The target is bacterial thymidylate kinase.

Target sequence: MTVSELRQLYQQQAFKEAEILQDAILPGWIVEFRGQDGKLYEMTDTLGCPRYFGSVEEARQHVHLVADCPIQVEHLYRFFER

Starting antibody Fv, numbered sequentially along each chain: VH: QVQLVQSGAEVKKPGASVKVSCKASGYNFTFYFMHWVRQAPGQGLEWMGYINLISGYTKYAQNFQDRVTMTRDTSISTAYMELSRLRSDDTAVYYCAREQDYDGESIGLDYWGQGTTVTVSS VL: DIVMSQSPSSLSASVGDRVTITCKSSQSIDNKYADYSHLAWYQQKPGKSPKLLIYWGSNLASGVPDRFSGSGSGTDFTLTISSLQPEDFATYYCQQYSGGVTFGQGTKLEIK

Modelled complex:
């Protein structure tokens, strides 16, 4: 969902949290929102592709364009640490 | 102050490849997507694809999917488009263009390179 | 793919004329969740790169004269030049970015 789509969804329901996830394959961070409906909503561009951010701080700024909710930062991660 | 400067004109034979460069200046290169658009002589604009300059993620127009590769080198703020297996109908001006957004929403292509003429002749 | 059709293909007009160019999409390109459309208009002069004129269907890009305006929604869009100037003779393209990226075939505006 684009920023505008997520912003409108947030006005209809609160998000439980936003997750800033390090992508396992490509460089950068992506953003997902967990809705009260239990669904995950990924932040995308207008072509439906995930938005990638160069830093957690940039990703956090874009979370704030959508919602005021708890933010979790997850480094999805080297199998060595599992 | 924003500038997109493309590599010079190319003359190629059918079956060859061409790699066009687009060097950005005056802004933070990775904050924007880069699109490639071509224009055959006397024709309209044809979208080829884009690249996310942070991740390197690409999406190509269906009719170029087999032949186009878009890359970037963030250390020199430069995007690249390579078109392989050239044919005479690939003769065109090739543009790079920056996608701008306001508040996380795309507004389209706000800055364009000067264009690179590629001529494919036998 | 969303097909974009422009009308007319070419147009002759005089300095001071009011000009309208239309663009139709094969499906709605409105932002489902906001009050704008995923439509841009570009101006291209011979031998030059395109220049962004209008974004979101009706918003003027930075530095574009206010004689240019965009209107429409859904599938039907219009670019209007209220009083044509000598520098406005160019080719104009609409572009959608709702599903993929496609351009209209262009409208050439010529001096009469």
């Amino acid at each position: 969902m684009t920023v505008s789509e997520l912003r409108q969804l947030y006005q209809q329901q609160a998000f439980k949290e936003a997750e800033i996830l390090q992508d396992a394959i490509l460089p950068g961070w992506i953003v997902e929102f967990r809705g009260q409906d239990g669904k995950l909503y990924e932040m995308t561009d207008t072509l439906g592709c995930p938005r990638y951010f160069g830093s957690v701080e940039e990703a956090r700024q874009h979370v704030h364009l959508v919602a005021d909710c708890p933010i979790q930062v997850e480094h999805l991660y080297r199998f060595f640490e599992r | 102050q924003v500038q997109l400067v493309q590599s010079g004109a190319e003359v190629k034979k059918p079956g060859a490849s061409v790699k066009v460069s687009c060097k950005a200046s005056g802004y933070n290169f990775t904050f924007y997507f880069m699109h490639w658009v071509r224009q055959a002589p006397g024709q309209g604009l044809e979208w080829m694809g884009y690249i996310n300059l942070i991740s390197g993620y690409t999406k190509y127009a269906q009719n170029f999917q087999d032949r186009v590769t878009m890359t970037r080198d963030t250390s020199i703020s430069t995007a690249y488009m390579e078109l392989s297996r050239l044919r005479s109908d690939d003769t065109a001006v090739y543009y790079c263009a920056r996608e701008q957004d306001y508040d996380g929403e795309s507004i389209g292509l706000d800055y364009w390179g000067q264009g690179t003429t590629v001529t494919v002749s036998s | 793919d969303i097909v974009m059709s422009q009308s007319p293909s070419s147009l002759s007009a005089s300095v001071g004329d009011r000009v309208t160019i239309t663009c139709k999409s094969s499906q709605s390109i409105d932002n489902k969740y906001a009050d704008y459309s995923h439509l841009a208009w570009y101006q291209q002069k011979p031998g030059k790169s395109p220049k962004l004129l209008i974004y979101w269907g009706s918003n003027l890009a930075s530095g574009v004269p206010d004689r240019f305006s965009g209107s429409g929604s859904g599938t039907d869009f219009t670019l209007t030049i209220s009083s044509l100037q000598p520098e406005d003779f160019a080719t104009y393209y609409c572009q959608q970015y709702s599903g993929g990226v496609t351009f209209g075939q262009g409208t050439k505006l010529e001096i009469k």

All structures and binding effects here are computed predictions, not measurements.

## Heavy-chain Ile54

Heavy-chain Ile54 rests against target Tyr52, Phe53 and Gly54. Does phenylalanine in its place make a better, worse or equivalent binder?

A worse one, by prediction. The mutant cannot be placed reliably on the target, so contacts offer no explanation. Isoleucine stays.

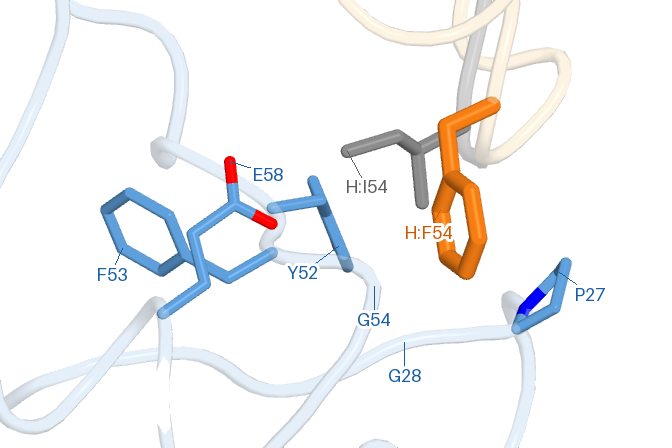
Phenylalanine (orange) in place of heavy-chain Ile54 (gray), with target Tyr52, Phe53 and Gly54 (blue). Here and below, any dashes link polar atoms that lie close in one sampled model; the discussion ignores those that don't recur across predictions.

## Light-chain Tyr33

Light-chain Tyr33 lies against target Glu5 and Gln8. Is phenylalanine in its place a gain, a loss or a wash?

A predicted wash, so tyrosine stays. Phenylalanine touches both residues and target Ser4, suggesting that the hydroxyl is dispensable.

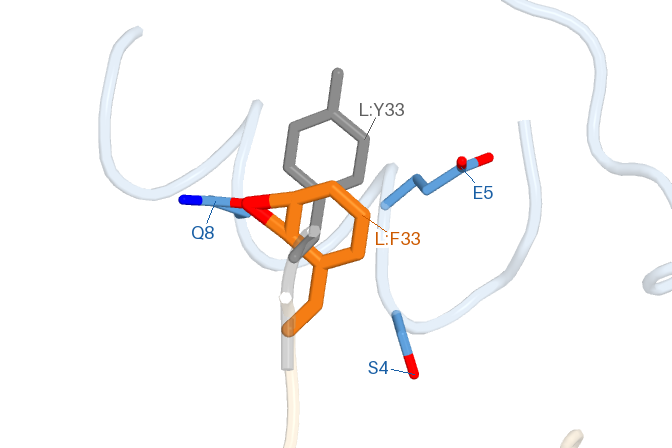
Phenylalanine in place of light-chain Tyr33, with target Ser4, Glu5 and Gln8.

## Heavy-chain Phe33

Heavy-chain Phe33, in CDR-H1, contacts target Asp45. Does proline in its place compromise binding?

No, predicted binding is far stronger, and this becomes the best design so far. Proline makes no lasting target contact. Perhaps it steadies the loop, or removes a ring poorly suited to a charged neighbor.

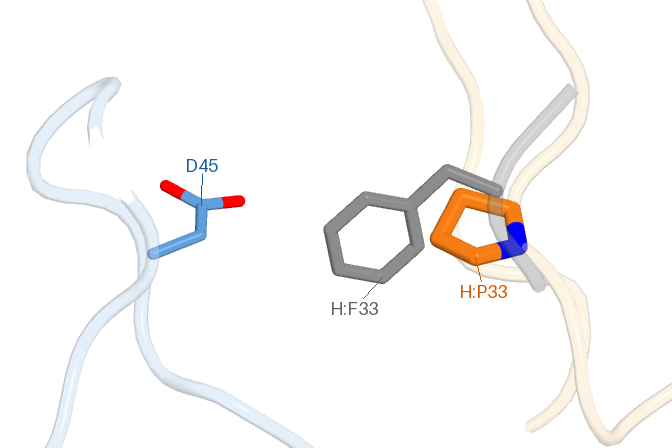
Proline in place of heavy-chain Phe33, with target Asp45.

## Heavy-chain Asp103

Heavy-chain Asp103 grazes target Val3, Arg7 and Leu65. Is arginine in its place better, worse or equivalent?

Equivalent in the model, so aspartate stays. Arginine grazes the same residues, probably too lightly for charge to matter.

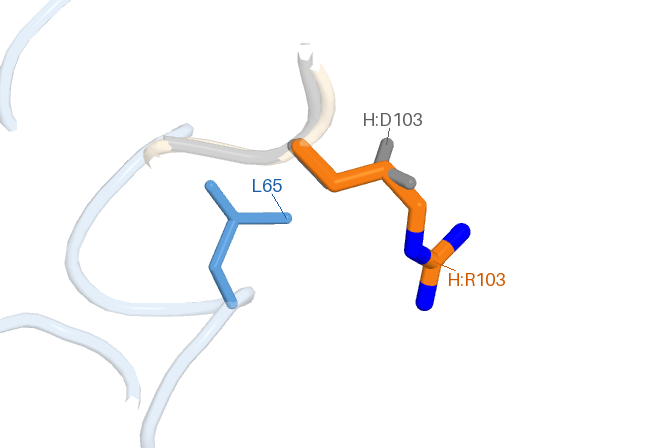
Arginine in place of heavy-chain Asp103, with target Leu65.

## Light-chain Tyr36

Light-chain Tyr36 just reaches target Ser4. Phenylalanine in its place: gain, loss or wash?

A computed wash, and tyrosine remains. Phenylalanine has no persistent target contact, suggesting a peripheral position.

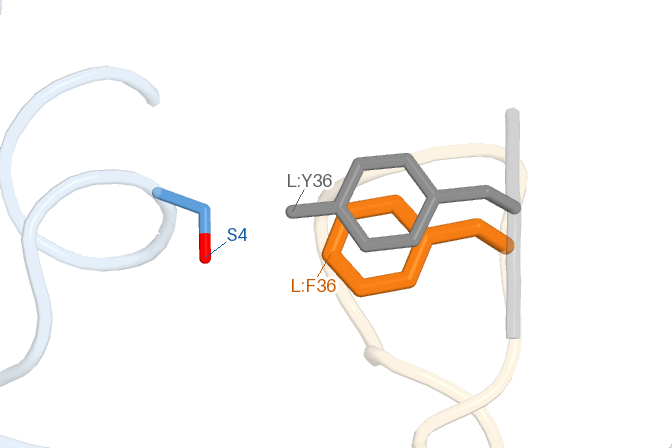
Phenylalanine in place of light-chain Tyr36, with target Ser4.

## Light-chain Asn31

Light-chain Asn31 hydrogen-bonds to target Ser4. Does valine in its place compromise binding?

No, predicted binding is intact, though valine is not adopted. It only brushes Ser4. Light-chain Tyr33 loses target Glu5, while light-chain His38 gains a contact with target Thr46, which may compensate.

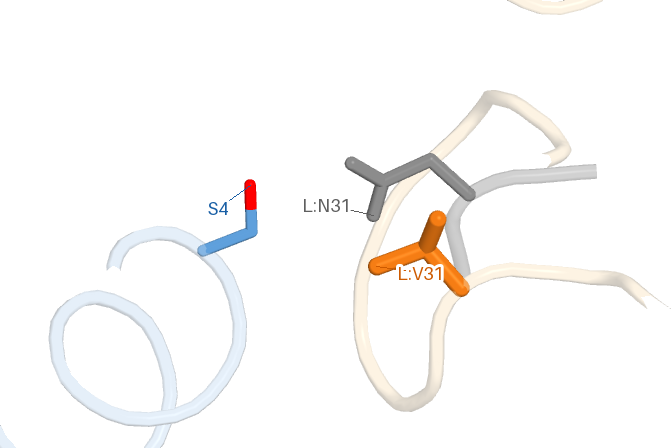
Valine in place of light-chain Asn31, with target Ser4.

## Heavy-chain Tyr57

Heavy-chain Tyr57, in CDR-H2, covers target Leu26, Cys49, Pro50 and Tyr52. Is aspartate in its place better, worse or equivalent?

Worse, by prediction, so tyrosine stays. Aspartate reaches only Leu26. A short, charged side chain is probably a poor substitute for a ring on this largely nonpolar patch.

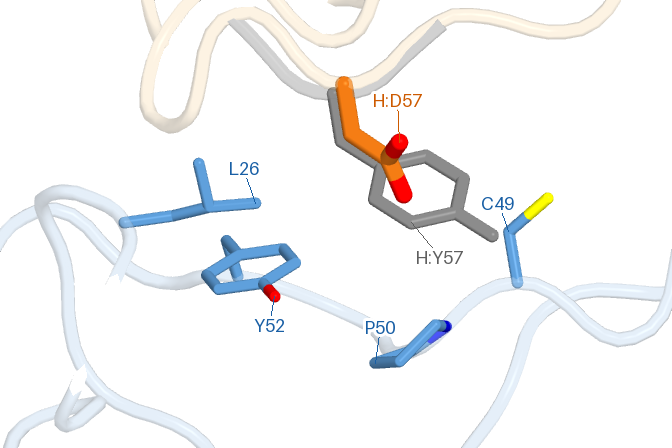
Aspartate in place of heavy-chain Tyr57, with target Leu26, Cys49, Pro50 and Tyr52.

## Heavy-chain Glu105

Heavy-chain Glu105, in CDR-H3, hydrogen-bonds to the backbone and side chain of target Ser4. Is glutamine in its place a gain, a loss or a wash?

A predicted loss, so glutamate remains. Glutamine keeps the side-chain bond but loses the backbone one. Ser4 lies near the start of a helix, where exposed backbone NH groups likely favor a negative charge.

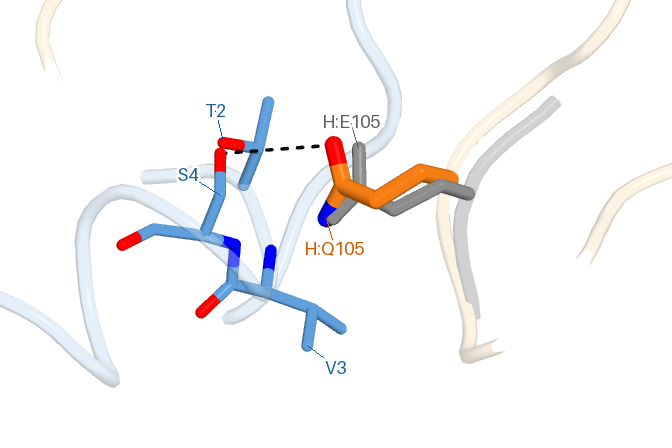
Glutamine in place of heavy-chain Glu105, with target Thr2, Val3 and Ser4.

## Heavy-chain Ile54 again

With heavy-chain Pro33 present, heavy-chain Ile54 still meets target Tyr52, Phe53 and Gly54. Does phenylalanine in place of Ile54 compromise binding here?

Yes, predicted binding is far worse, and the mutation is dropped. The ring keeps Gly54 but trades Tyr52 and Phe53 for target Pro27 and Gly28, while heavy-chain Asn52 loses target Tyr52. It seems too bulky for isoleucine's niche.

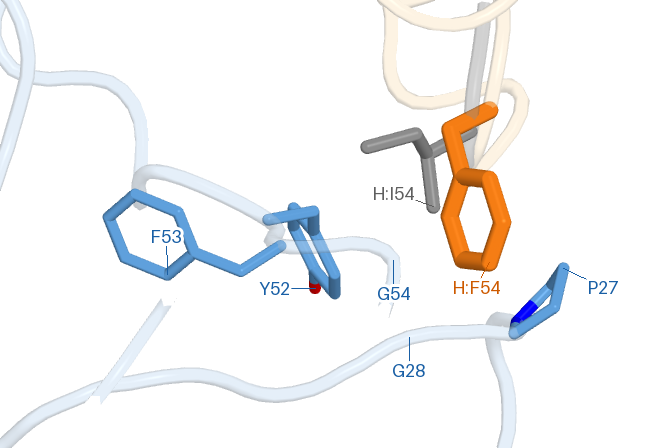
Phenylalanine in place of heavy-chain Ile54, with target Pro27, Gly28 and Tyr52 to Gly54.

## Heavy-chain Glu105 and light-chain Tyr33

Heavy-chain Glu105 bonds to target Ser4, and light-chain Tyr33 lies along target Ser4, Glu5 and Gln8. With glutamine in place of Glu105 and asparagine in place of Tyr33, is the mutant better, worse or equivalent?

Worse in the model, and neither is kept. Glutamine touches target Val3 and Ser4 without hydrogen bonds. Asparagine bonds to Ser4 and touches Gln8, while light-chain Lys32 picks up Glu5. Glutamine alone already hurts, so asparagine's share is unclear.

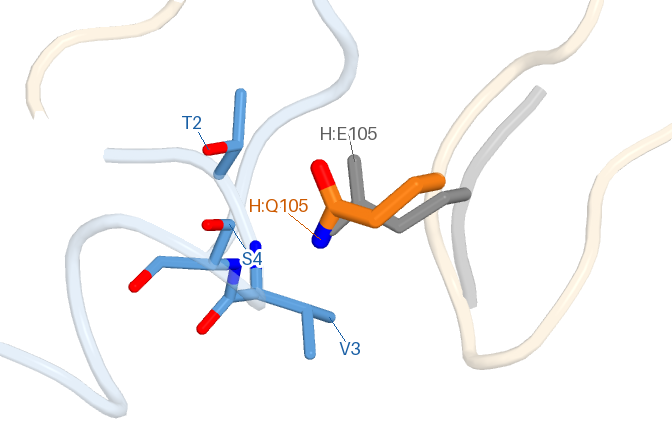
Glutamine in place of heavy-chain Glu105, with target Thr2, Val3 and Ser4.

## Heavy-chain Lys59 and Asp101

Heavy-chain Lys59 lies against target Leu47 and Cys49, bonding to the Leu47 backbone, and heavy-chain Asp101 forms a salt bridge with target Arg51. Threonine in place of Lys59 with glycine in place of Asp101: gain, loss or wash?

A computed loss, so both are dropped. Threonine scarcely reaches Leu47 and Cys49, and glycine holds no contact. Either missing interaction could be responsible.

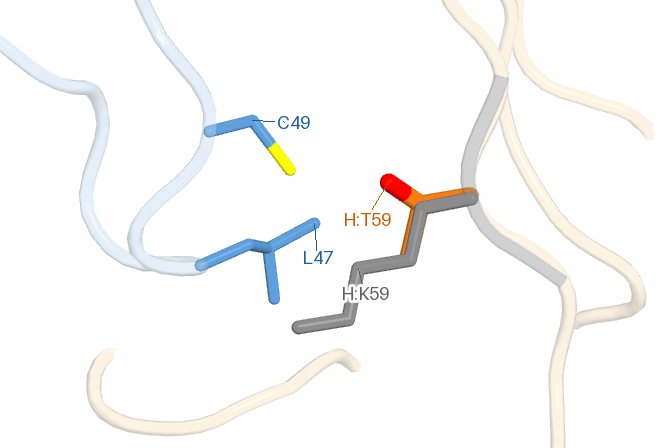
Threonine in place of heavy-chain Lys59, with target Leu47 and Cys49.

## Heavy-chain Ile54 and Asp101

Heavy-chain Ile54 meets target Tyr52, Phe53 and Gly54, while heavy-chain Asp101 pairs with target Arg51. Do valine in place of Ile54 and histidine in place of Asp101 compromise binding?

No, they strengthen predicted binding, and both join the best design so far. Valine keeps the same contacts with less bulk, and histidine hydrogen-bonds to Arg51. The fit may be easier, but neither mutation can be credited alone.

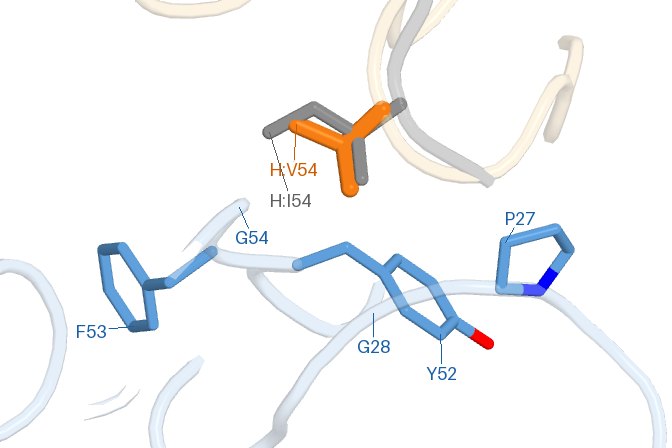
Valine in place of heavy-chain Ile54, with target Tyr52, Phe53 and Gly54.

## Light-chain His38

Light-chain His38 leans on target Thr46. Is tyrosine in its place better, worse or equivalent?

Equivalent, by prediction, so histidine stays. Tyrosine makes the same contact, suggesting that either ring serves.

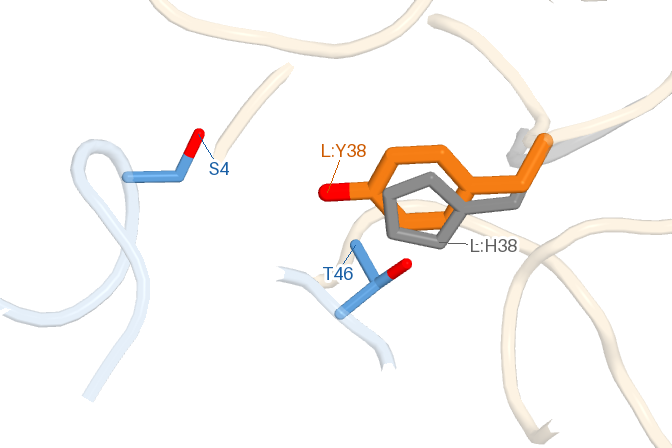
Tyrosine in place of light-chain His38, with target Ser4 and Thr46.

## Light-chain Gly100

Light-chain Gly100, in CDR-L3, skims target Leu47. Is threonine in its place a gain, a loss or a wash?

A predicted gain, and it is carried forward. Threonine also only skims Leu47, but light-chain Gly99 gains a backbone-to-backbone hydrogen bond with target Thr46. The less flexible residue may hold the loop in a shape that favors this bond.

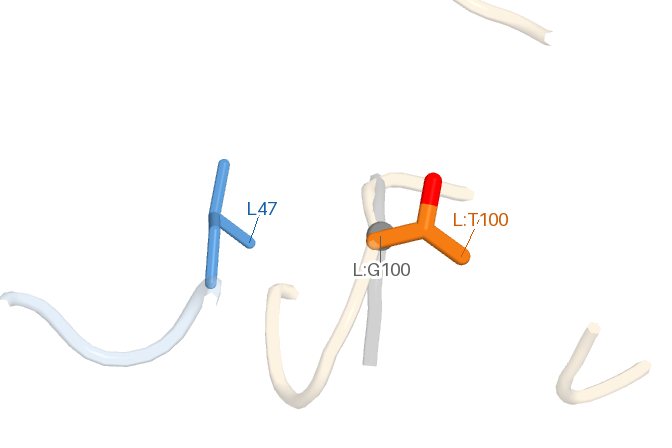
Threonine in place of light-chain Gly100, with target Leu47.

## Heavy-chain Asn52

Heavy-chain Asn52 sits against the target's Tyr52. Does tyrosine in place of Asn52 compromise binding?

Yes, modelled binding weakens, so asparagine stays. The new ring touches target Asp45, Arg51 and Tyr52 and hydrogen-bonds to Asp45. These added contacts do not explain the loss, though crowding might.

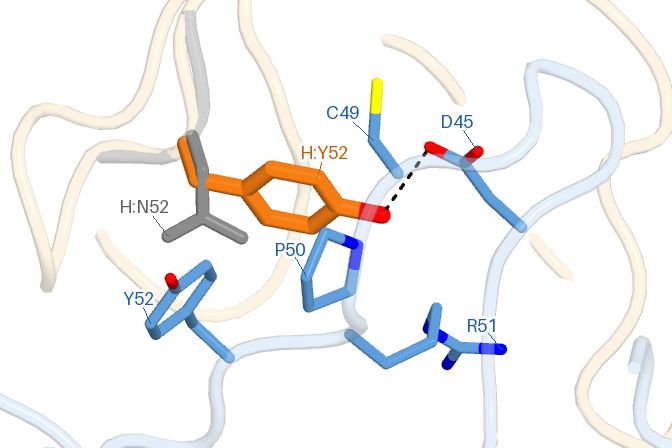
Tyrosine in place of heavy-chain Asn52, with target Asp45, Arg51 and Tyr52.

## Heavy-chain Gly104

Heavy-chain Gly104 hydrogen-bonds through its backbone to target Arg51. Is asparagine in its place better, worse or equivalent?

Far worse, by prediction, so glycine remains. Asparagine keeps that bond, adds one to target His62 and touches target Leu65. However, heavy-chain Phe31 loses target Glu58, and heavy-chain Val54 loses target Phe53 and Gly54. Making room for the side chain probably displaces other loops.

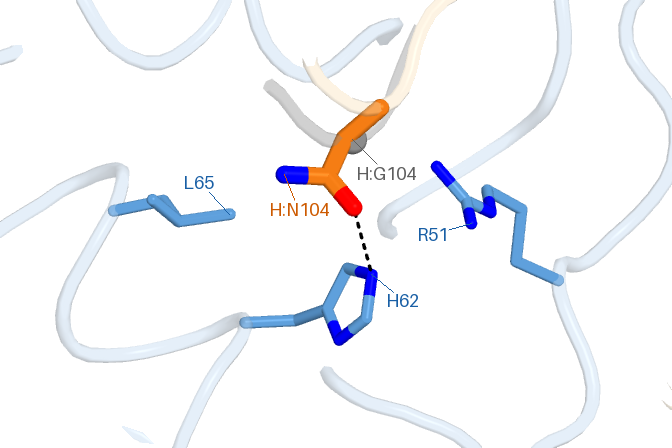
Asparagine in place of heavy-chain Gly104, with target Arg51, His62 and Leu65.

## What does this target want?

The best design overall carries heavy-chain Pro33, Val54 and His101 with light-chain Thr100, and is predicted to bind far better than the start.

Its sequence: VH: QVQLVQSGAEVKKPGASVKVSCKASGYNFTFYPMHWVRQAPGQGLEWMGYINLVSGYTKYAQNFQDRVTMTRDTSISTAYMELSRLRSDDTAVYYCAREQHYDGESIGLDYWGQGTTVTVSS VL: DIVMSQSPSSLSASVGDRVTITCKSSQSIDNKYADYSHLAWYQQKPGKSPKLLIYWGSNLASGVPDRFSGSGSGTDFTLTISSLQPEDFATYYCQQYSGTVTFGQGTKLEIK

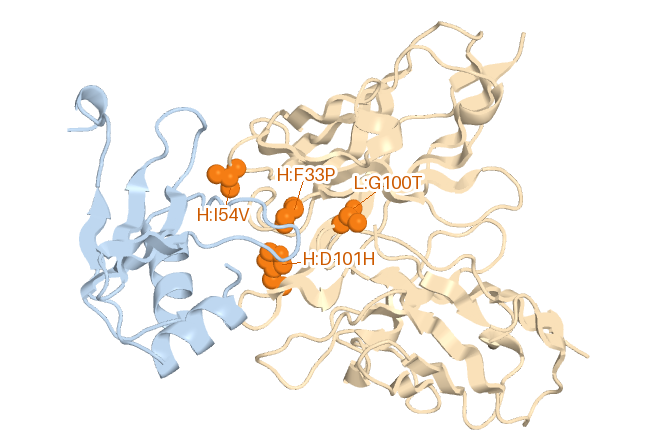
The final complex, with the target pale blue, the binder pale orange and the changed side chains as orange spheres.

Along the target loop from Asp45 to Gly54, the predictions favor a heavy chain with an aromatic ring at 57, a compact branched side chain at 54 and a polar partner for target Arg51 at 101. Heavy-chain Trp47, Tyr50 and Lys59 surround target Leu47, while the backbones of light-chain Tyr97 and Gly99 hold target Thr46. At the helix bearing target Ser4, they favor glutamate at heavy-chain 105 and accept tyrosine or phenylalanine at light-chain 33.

They also favor heavy-chain Pro33 and Gly104 and light-chain Thr100, possibly for loop shape. They disfavor large rings at heavy-chain 52 and 54, aspartate at 57, asparagine at 104 and glutamine at 105, even where these add contacts.